Mutating a minibinder against a Halorientalis pallida transducer protein

The target is a methyl-accepting transducer domain-containing protein from Halorientalis pallida.

Target sequence: MSDTAQELSTVSATVEEISSSVTQIANQTETVTETGCEAERNSSDTQSALDEINHQAQEAVSAVESLDQITDEVADIVELIGGIAEETNILALNAGTEAARAENTSEGFGVAAGEVKQLAEETRVATADVENLIGEVQHEVDTTRQEIMGVQQRVSDGSQTVGKAIRQLENIVDDVIEVNTAIQKVDRAAYE

Starting binder sequence: MTIIENLELLLELLKAALKFLKEFGNKDLFKPVFRLYRKSKRLLEVFKKFNEGDDDDDGDDFIDEFEDFGDDDFDDEDVDEFFEEFE

Folding the sequences together gives this model.
Amino acid sequence: MSDTAQELSTVSATVEEISSSVTQIANQTETVTETGCEAERNSSDTQSALDEINHQAQEAVSAVESLDQITDEVADIVELIGGIAEETNILALNAGTEAARAENTSEGFGVAAGEVKQLAEETRVATADVENLIGEVQHEVDTTRQEIMGVQQRVSDGSQTVGKAIRQLENIVDDVIEVNTAIQKVDRAAYE
Amino acid sequence: MTIIENLELLLELLKAALKFLKEFGNKDLFKPVFRLYRKSKRLLEVFKKFNEGDDDDDGDDFIDEFEDFGDDDFDDEDVDEFFEEFE
């Protein structure tokens, strides 16, 4: 067998190996493209979920601000109750003292004045308990506001990361298309 | 400002506080404040009677009612009646 005939047989075997490799790479390229498109779809869905979370966080901020205002208004009311209770206590003491001096008032009036004084004292105690509740609510409002701000920051960071992932996936798909083009050139060159 | 005027102001403010306490659902604070509201309302009626010049011997019945103020209990029906009175 001449050296030329053996060289042709070696070239033919190499061409068959190249053709098999091209087919394998083309199949791998198709799989990468399909996976990339699925990853882009999943990333787009993630972006939509992050937008919804941000919208819900904005609604939560509005609710917290409304609760903060209502709590401040109740704090003002409780302060007024305390002031009225103190004034009422003084008025009841004076009324009871005048009833004892005048001797022309009924016994029931003096007892009623004493009961008003006791009511005022009990109201002051209850007012202090409500003030403690208000303080606890104000603390929870502040804590909740901080938590919502944290959520908004995490949504912002996540949206940026997803956007970068989408751009990277687009570049990968573009690179795979170029590989497919190059492989088709290799296939043609081997035919000739 | 008279005792009657202060009791009327106290009643209005206690109504507002009770609405707040109901919204937050704190029953441990609602009950004592509601009892104070009921006591205030009873005392207001008593002092209005004295202001109208009705000084007869009702004082004995009056004293008996005051001895029971601290022991008065109320149930959910009494609370419902309170809020129905608003609207």
């Amino acid at each position: 067998m001449s050296d030329t005939a053996q060289e042709l047989s070696t070239v033919s075997a190499t061409v068959e190996e190249i053709s098999s490799s091209v087919t394998q790479i083309a199949n791998q390229t198709e799989t990468v493209t399909e996976t990339g498109c699925e990853a882009e779809r999943n990333s787009s869905d993630t972006q939509s979920a992050l937008d919804e979370i941000n919208h819900q966080a904005q609604e939560a901020v509005s609710a917290v601000e409304s609760l903060d205002q209502i709590t401040d208004e109740v704090a003002d009311i409780v302060e007024l109750i305390g002031g009225i209770a103190e004034e009422t206590n003084i008025l009841a003491l004076n009324a009871g003292t005048e009833a004892a001096r005048a001797e022309n008032t009924s016994e029931g009036f003096g007892v009623a004045a004493g009961e008003v004084k006791q009511l005022a004292e009990e109201t002051r105690v209850a007012t202090a308990d409500v003030e403690n509740l208000i303080g606890e609510v104000q603390h929870e409002v502040d804590t909740t506001r901080q938590e919502i701000m944290g959520v908004q920051q995490r949504v912002s960071d996540g949206s940026q990361t997803v956007g970068k992932a989408i751009r990277q996936l687009e570049n990968i798909v573009d690179d795979v298309i170029e590989v497919n083009t190059a492989i088709q050139k290799v296939d043609r060159a081997a035919y000739e | 400002m008279t005792i009657i005027e202060n009791l009327e102001l106290l009643l209005e403010l206690l109504k507002a506080a009770l609405k707040f306490l109901k919204e937050f659902g704190n029953k441990d604070l609602f009950k004592p404040v509601f009892r104070l509201y009921r006591k205030s309302k009873r005392l207001l009626e008593v002092f209005k009677k004295f202001n109208e010049g009705d000084d007869d011997d009702d004082g004995d019945d009056f004293i008996d009612e005051f001895e029971d103020f601290g022991d008065d209990d109320f149930d959910d029906e009494d609370v419902d009646e309170f809020f129905e009175e608003f609207e």

All structures and binding effects described here are computed by a prediction model, not measured in a laboratory.

The first mutant of the binder is F50T/F62Y. F50, on helix 2, rests against target G108 and F109, and F62, on helix 3, also covers G108. The mutant is predicted to bind worse, so the starting design remains the running best. No reliable bound structure emerges, but glycine leaves backbone exposed for a broad ring to cover, and a small threonine may do that poorly.

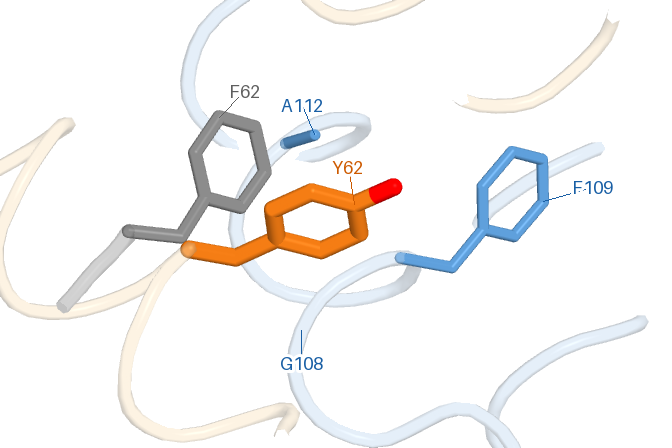
F62Y near target G108, F109 and A112, with the old side chain gray, the new one orange and target residues blue. Dashes in these pictures mark polar contacts in a single prediction; the text follows the consensus of the predictions, so the two can differ.

In I3V/F47M, helix 1 gives up an isoleucine touching target L91, and helix 2 a ring lying against target F109, A112 and V116. The modelled interaction gets much weaker, and the binder's placement is uncertain. Both replacements are hydrophobic, which suggests that size and shape also matter here.

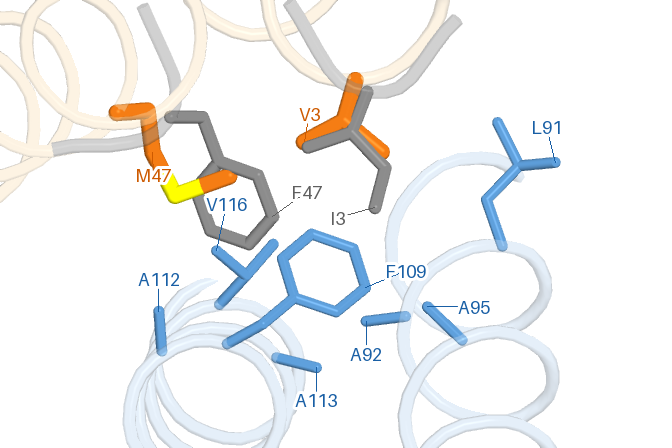
F47M and I3V with target L91, F109, A112 and V116.

A17I/L36Y enlarges A17 on helix 1, which only grazes target I81, and L36 on helix 2, which meets target L119, E122 and T123. Predicted binding is far worse, with no dependable structure to inspect. Tyrosine may be too bulky, or the beta-branched isoleucine may fit awkwardly.

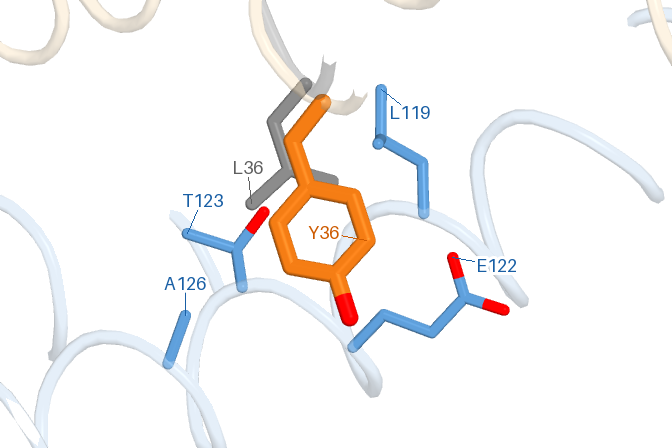
L36Y beside target L119, E122, T123 and A126.

F24Q/F66Y changes a helix 1 ring touching target L67 and a helix 3 ring lying on target V111, A112 and E115. This pair is predicted to bind worse, and its docking is unsettled. Both mutations add polarity near hydrophobic surface, a possible cost that cannot be assigned to either alone.

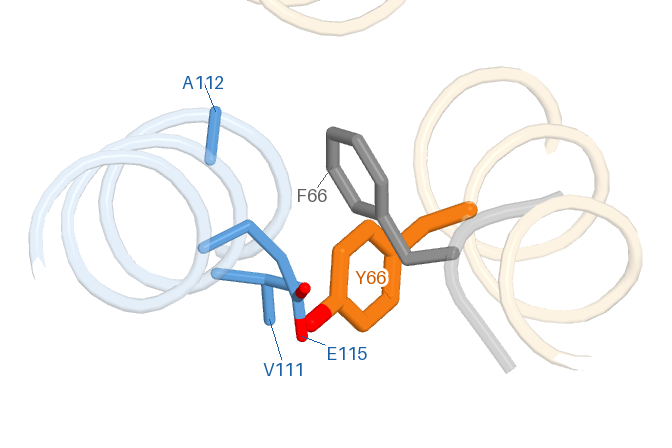
F66Y laid onto the earlier design's pose, near target V111, A112 and E115.

Next comes L7A/L29F. L7, on helix 1, just reaches target L119, while L29, on helix 2, sits against target D129 and L133. The modelled interaction becomes far weaker, leaving no trustworthy contacts. Since L7 contributes so little directly, its role may be to support the binder's own fold.

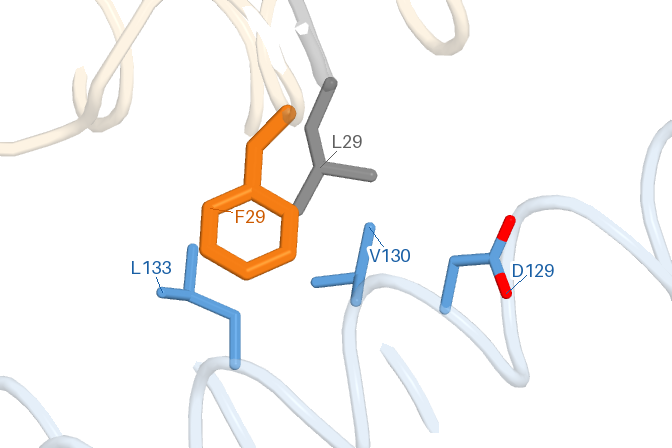
L29F laid onto the earlier design's pose, near target D129, V130 and L133.

L10F/S40I adds bulk at L10, which contacts target I84 from helix 1, and at S40, which brushes target L119 from helix 2. The mutant is expected to bind much worse and cannot be placed reliably. Either larger side chain could keep the helices from fitting closely together.

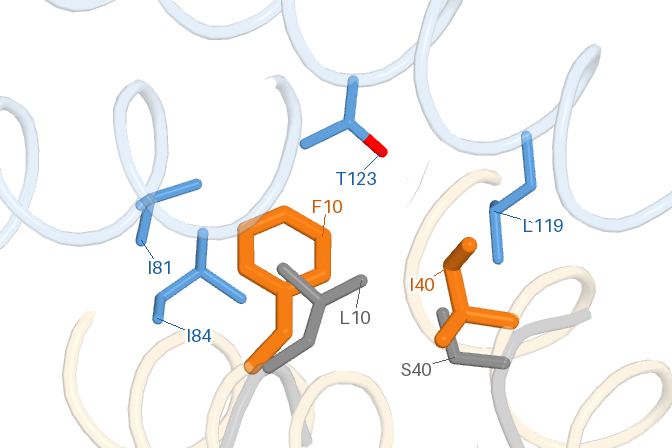
L10F and S40I on the earlier design's pose, with target I81, I84, L119 and T123.

N26G/F47D alters a loop asparagine that skims target L133, along with the ring against target F109, A112 and V116. Computed binding is far worse, and no clear complex forms. Burying a charged aspartate in that hydrophobic patch would be costly, and glycine may also loosen the loop.

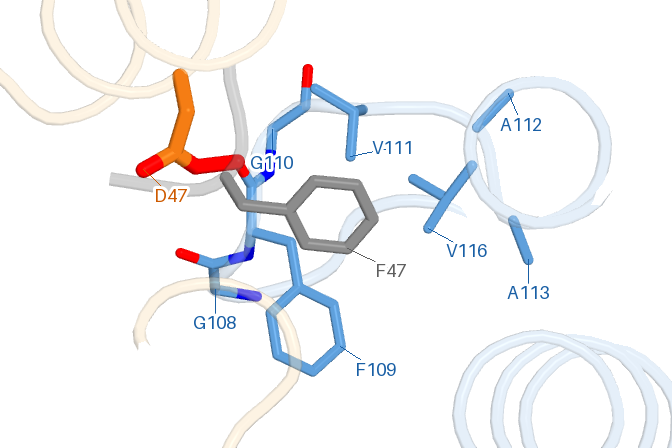
F47D among target residues including F109, A112, A113 and V116.

F20W/F62M, still made on the starting design, replaces F20, which touches target V74 from helix 1, and F62, which covers target G108. It is predicted to bind better and becomes the running best. W20 keeps V74, extends to target T71, L133, I134 and V137, and hydrogen bonds to T71, while M62 makes no lasting contact. The larger ring probably helps by bridging two target helices, although the mutations are not tested separately.

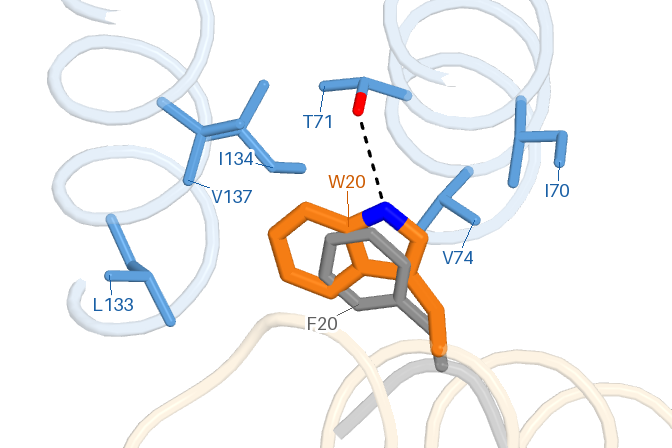
F20W with target T71, V74, L133, I134 and V137.

W20N/F24V shrinks that bridging tryptophan and its neighbour a turn along helix 1, F24, which touches target L67. The modelled interaction gets much weaker, and the bound arrangement is unclear. A short polar asparagine and a small valine likely leave too much hydrophobic surface uncovered.

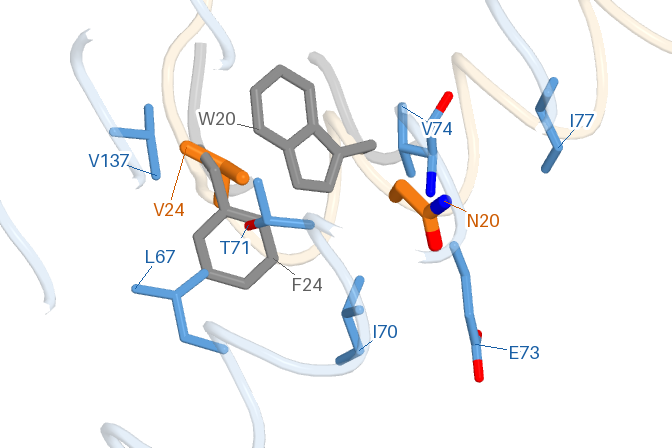
W20N and F24V on the earlier design's pose, with target L67, T71, V74 and V137.

M1S/A17L changes the binder's first residue, in glancing contact with target E87 and L91, and the alanine that grazes target I81. The modelled interaction gets stronger, and both mutations are carried forward. S1 has no stable partner, but L17 nestles against target V78, I81 and V130. Binder L10 and A16 lose their respective contacts with target I84 and I77. Leucine seems to fill space that alanine leaves empty, so the earlier A17I/L36Y result may reflect isoleucine's shape or the tyrosine.

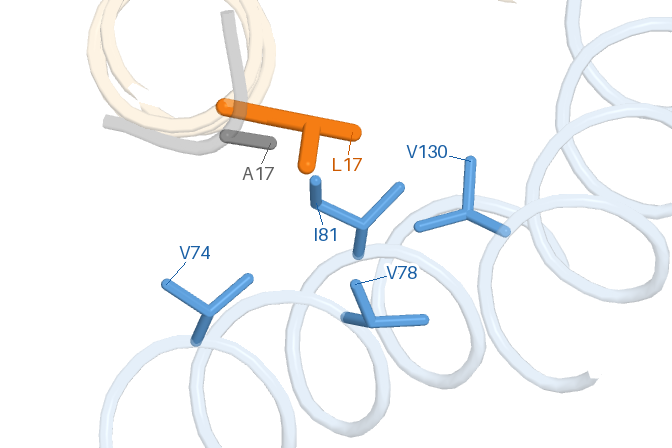
A17L with target V74, V78, I81 and V130.

L29F/L36I revisits helix 2, where L29 now meets target D129, V130 and L133, and L36 meets target L119, E122 and T123. Predicted binding is about the same, and the running best stands. Both new residues keep those partners, though binder L17 loses target V130 and binder N26 loses target L133. These sites appear to tolerate modest hydrophobic swaps, which casts suspicion on L7A in the earlier L7A/L29F.

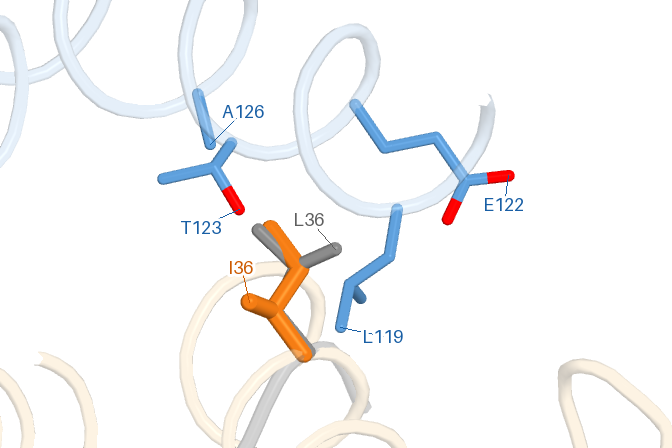
L36I beside target L119, E122, T123 and A126.

W20P/F24Y replaces W20, now against target V74, L133 and I134, and F24, which currently has no consistent partner. The mutant is predicted to bind worse. P20 retains only V74, while Y24 reaches target L67 and I70. Binder L10 regains target I84, but binder N6, L13 and L17 lose packing against target I84, I77 and V130, respectively. Proline removes the bridging ring and probably distorts helix 1, since it cannot donate a backbone hydrogen bond.

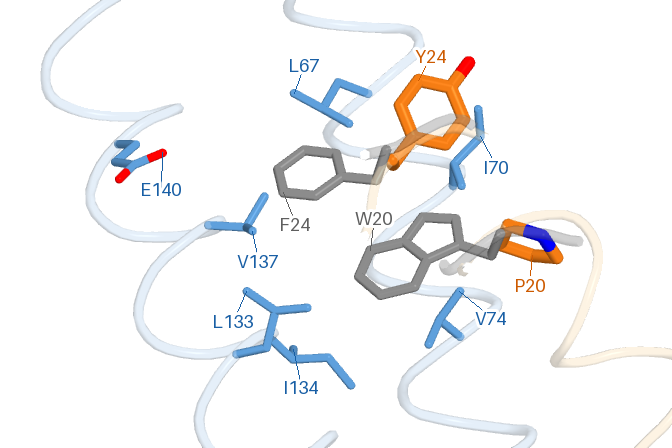
W20P and F24Y with target L67, I70, V74, L133 and I134.

L29R/F47Q puts polar residues toward both ends of helix 2, where L29 lies on target D129, V130 and L133, and F47 on target F109, A112 and V116. The modelled interaction weakens. R29 keeps L133 and forms a salt bridge with target E136, but Q47 only brushes F109, and binder N26 loses L133. The new charge pair apparently cannot repay the lost hydrophobic packing.

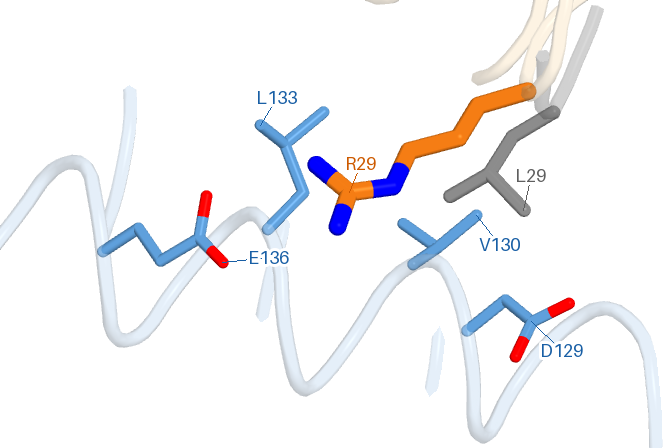
L29R with target D129, V130, L133 and E136.

I3K/S40I changes I3, now touching target L91 and V116, and the small serine at the edge of target L119. Binding is predicted to be far worse, with no credible placement. Lysine would bring a charge into a hydrophobic patch, and isoleucine may again crowd position 40.

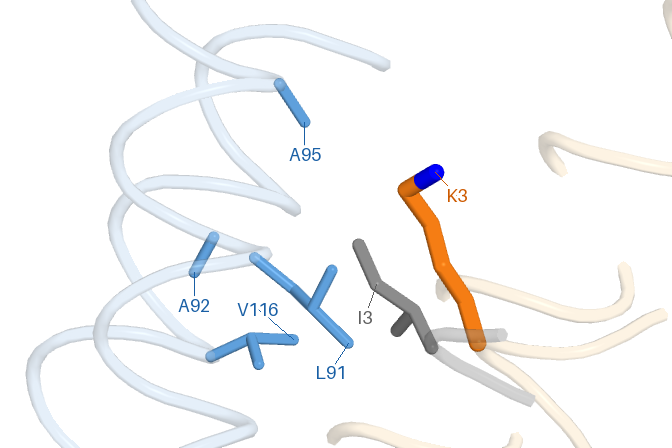
I3K on the earlier design's pose, near target L91, A92, A95 and V116.

In A16W/W20Y, helix 1 changes at A16, which lightly touches target I77, and at W20, which spans target V74, L133 and I134. The modelled interaction is essentially unchanged, and neither mutation is kept. W16 presses on I77, while Y20 contacts target I70, V74 and I77 and hydrogen bonds to target E73. Fuller coverage of one target helix may offset losing the bridge to the other.

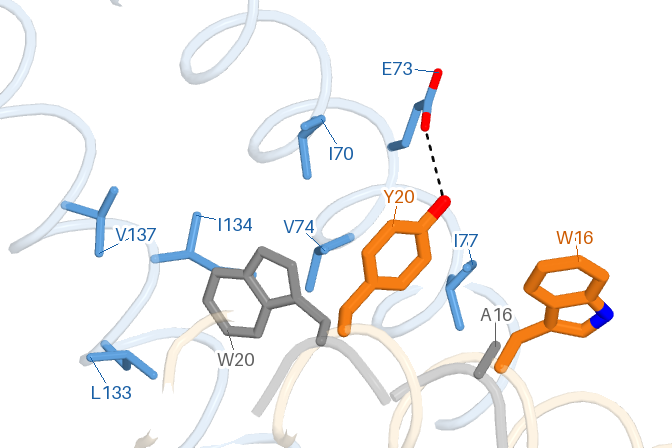
W20Y and A16W with target I70, E73, V74, I77, L133 and I134.

S40L/F69N replaces the serine bordering target L119 and a helix 3 ring resting on target E115. The mutant is expected to bind much worse, and its contacts cannot be read with confidence. Every enlargement of S40 has now accompanied a large predicted loss, suggesting a tight space, though always alongside another mutation.

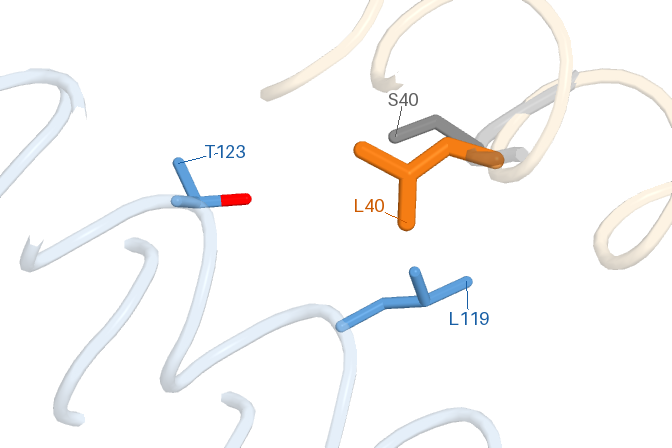
S40L beside target L119 and T123.

F66Y/G70K changes two helix 3 residues, neither of which holds a steady target contact in the running best. It is predicted to bind better, and both mutations are kept. Y66 and K70 lie against target E115, with K70 forming a salt bridge to it. Binder F47 gains target A113, while binder E67 ends up near the like-charged E115. Charge pairing is a plausible benefit, and replacing glycine may steady the helix. The result also makes F24Q the likelier liability in F24Q/F66Y.

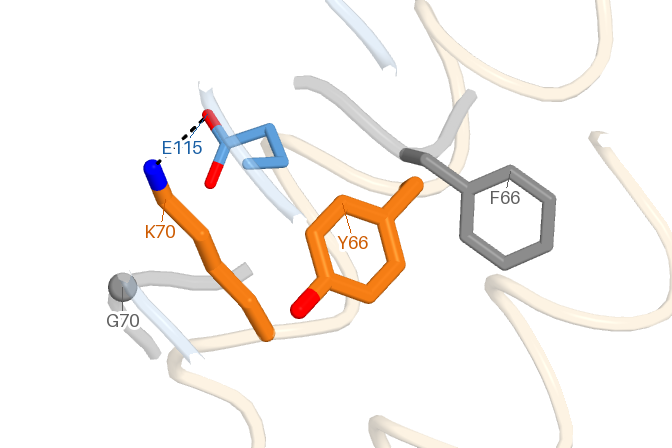
F66Y and G70K with target E115.

E67L/F82M replaces that helix 3 glutamate near target E115 and a helix 4 phenylalanine with no regular target contact. Predicted binding stays about level, so the running best is unchanged. L67 contacts target V111 and E115, binder L14 gains target I81, and M82 stays out of the interface. The contacts do not explain why removing an apparent repulsion brings no gain.

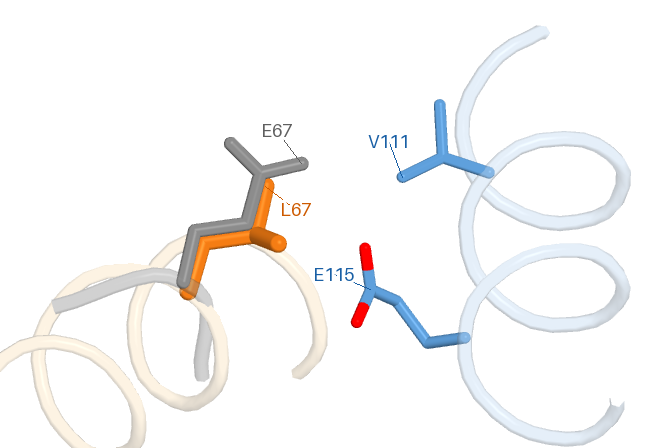
E67L with target V111 and E115.

The best design overall carries M1S/A17L/F20W/F62M/F66Y/G70K. It is predicted to bind far better than the start, and its interface is modelled with confidence.

Final binder sequence: STIIENLELLLELLKALLKWLKEFGNKDLFKPVFRLYRKSKRLLEVFKKFNEGDDDDDGDDMIDEYEDFKDDDFDDEDVDEFFEEFE

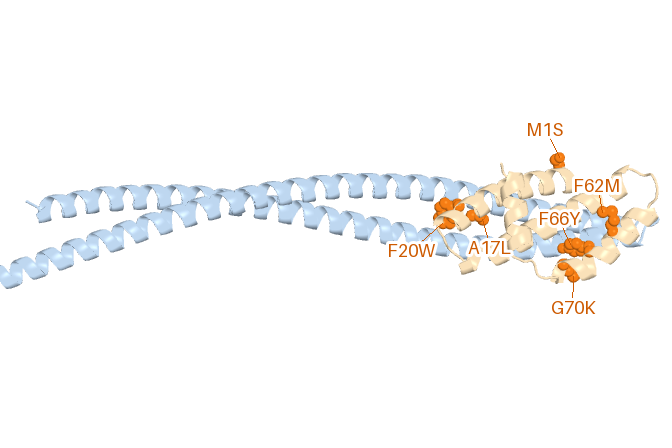
The whole final complex, with the target pale blue, the binder pale orange and side chains that differ from the start as orange spheres.

The predictions favor a long hydrophobic face built from binder helices 1 and 2. On helix 1, that means I3 against target L91 and V116, L13 against target I77, L80 and I81, and a leucine at 17 reaching target V78, I81 and V130. Position 20 suits a large aromatic, such as a tryptophan spanning target V74 and L133, with F24 alongside. On helix 2, positions 29 and 36 suit hydrophobic residues with some latitude in shape, L43 covers target V116 and L119, and rings at 47 and 50 meet the patch around target F109.

Polar partners complete the favored interface: binder N6 hydrogen bonds to target T88, binder D60 to target S106 and the G108 backbone, and binder K39 and K70 pair with target E122 and E115, respectively, with binder Y66 also against E115.

The predictions disfavor small or polar replacements at binder positions 3, 20, 24, 47 and 50, proline within helix 1, bulk at 40, and possibly alanine at 7 or tyrosine at 36. Because every mutant changes two residues, each of these single-position preferences remains an inference.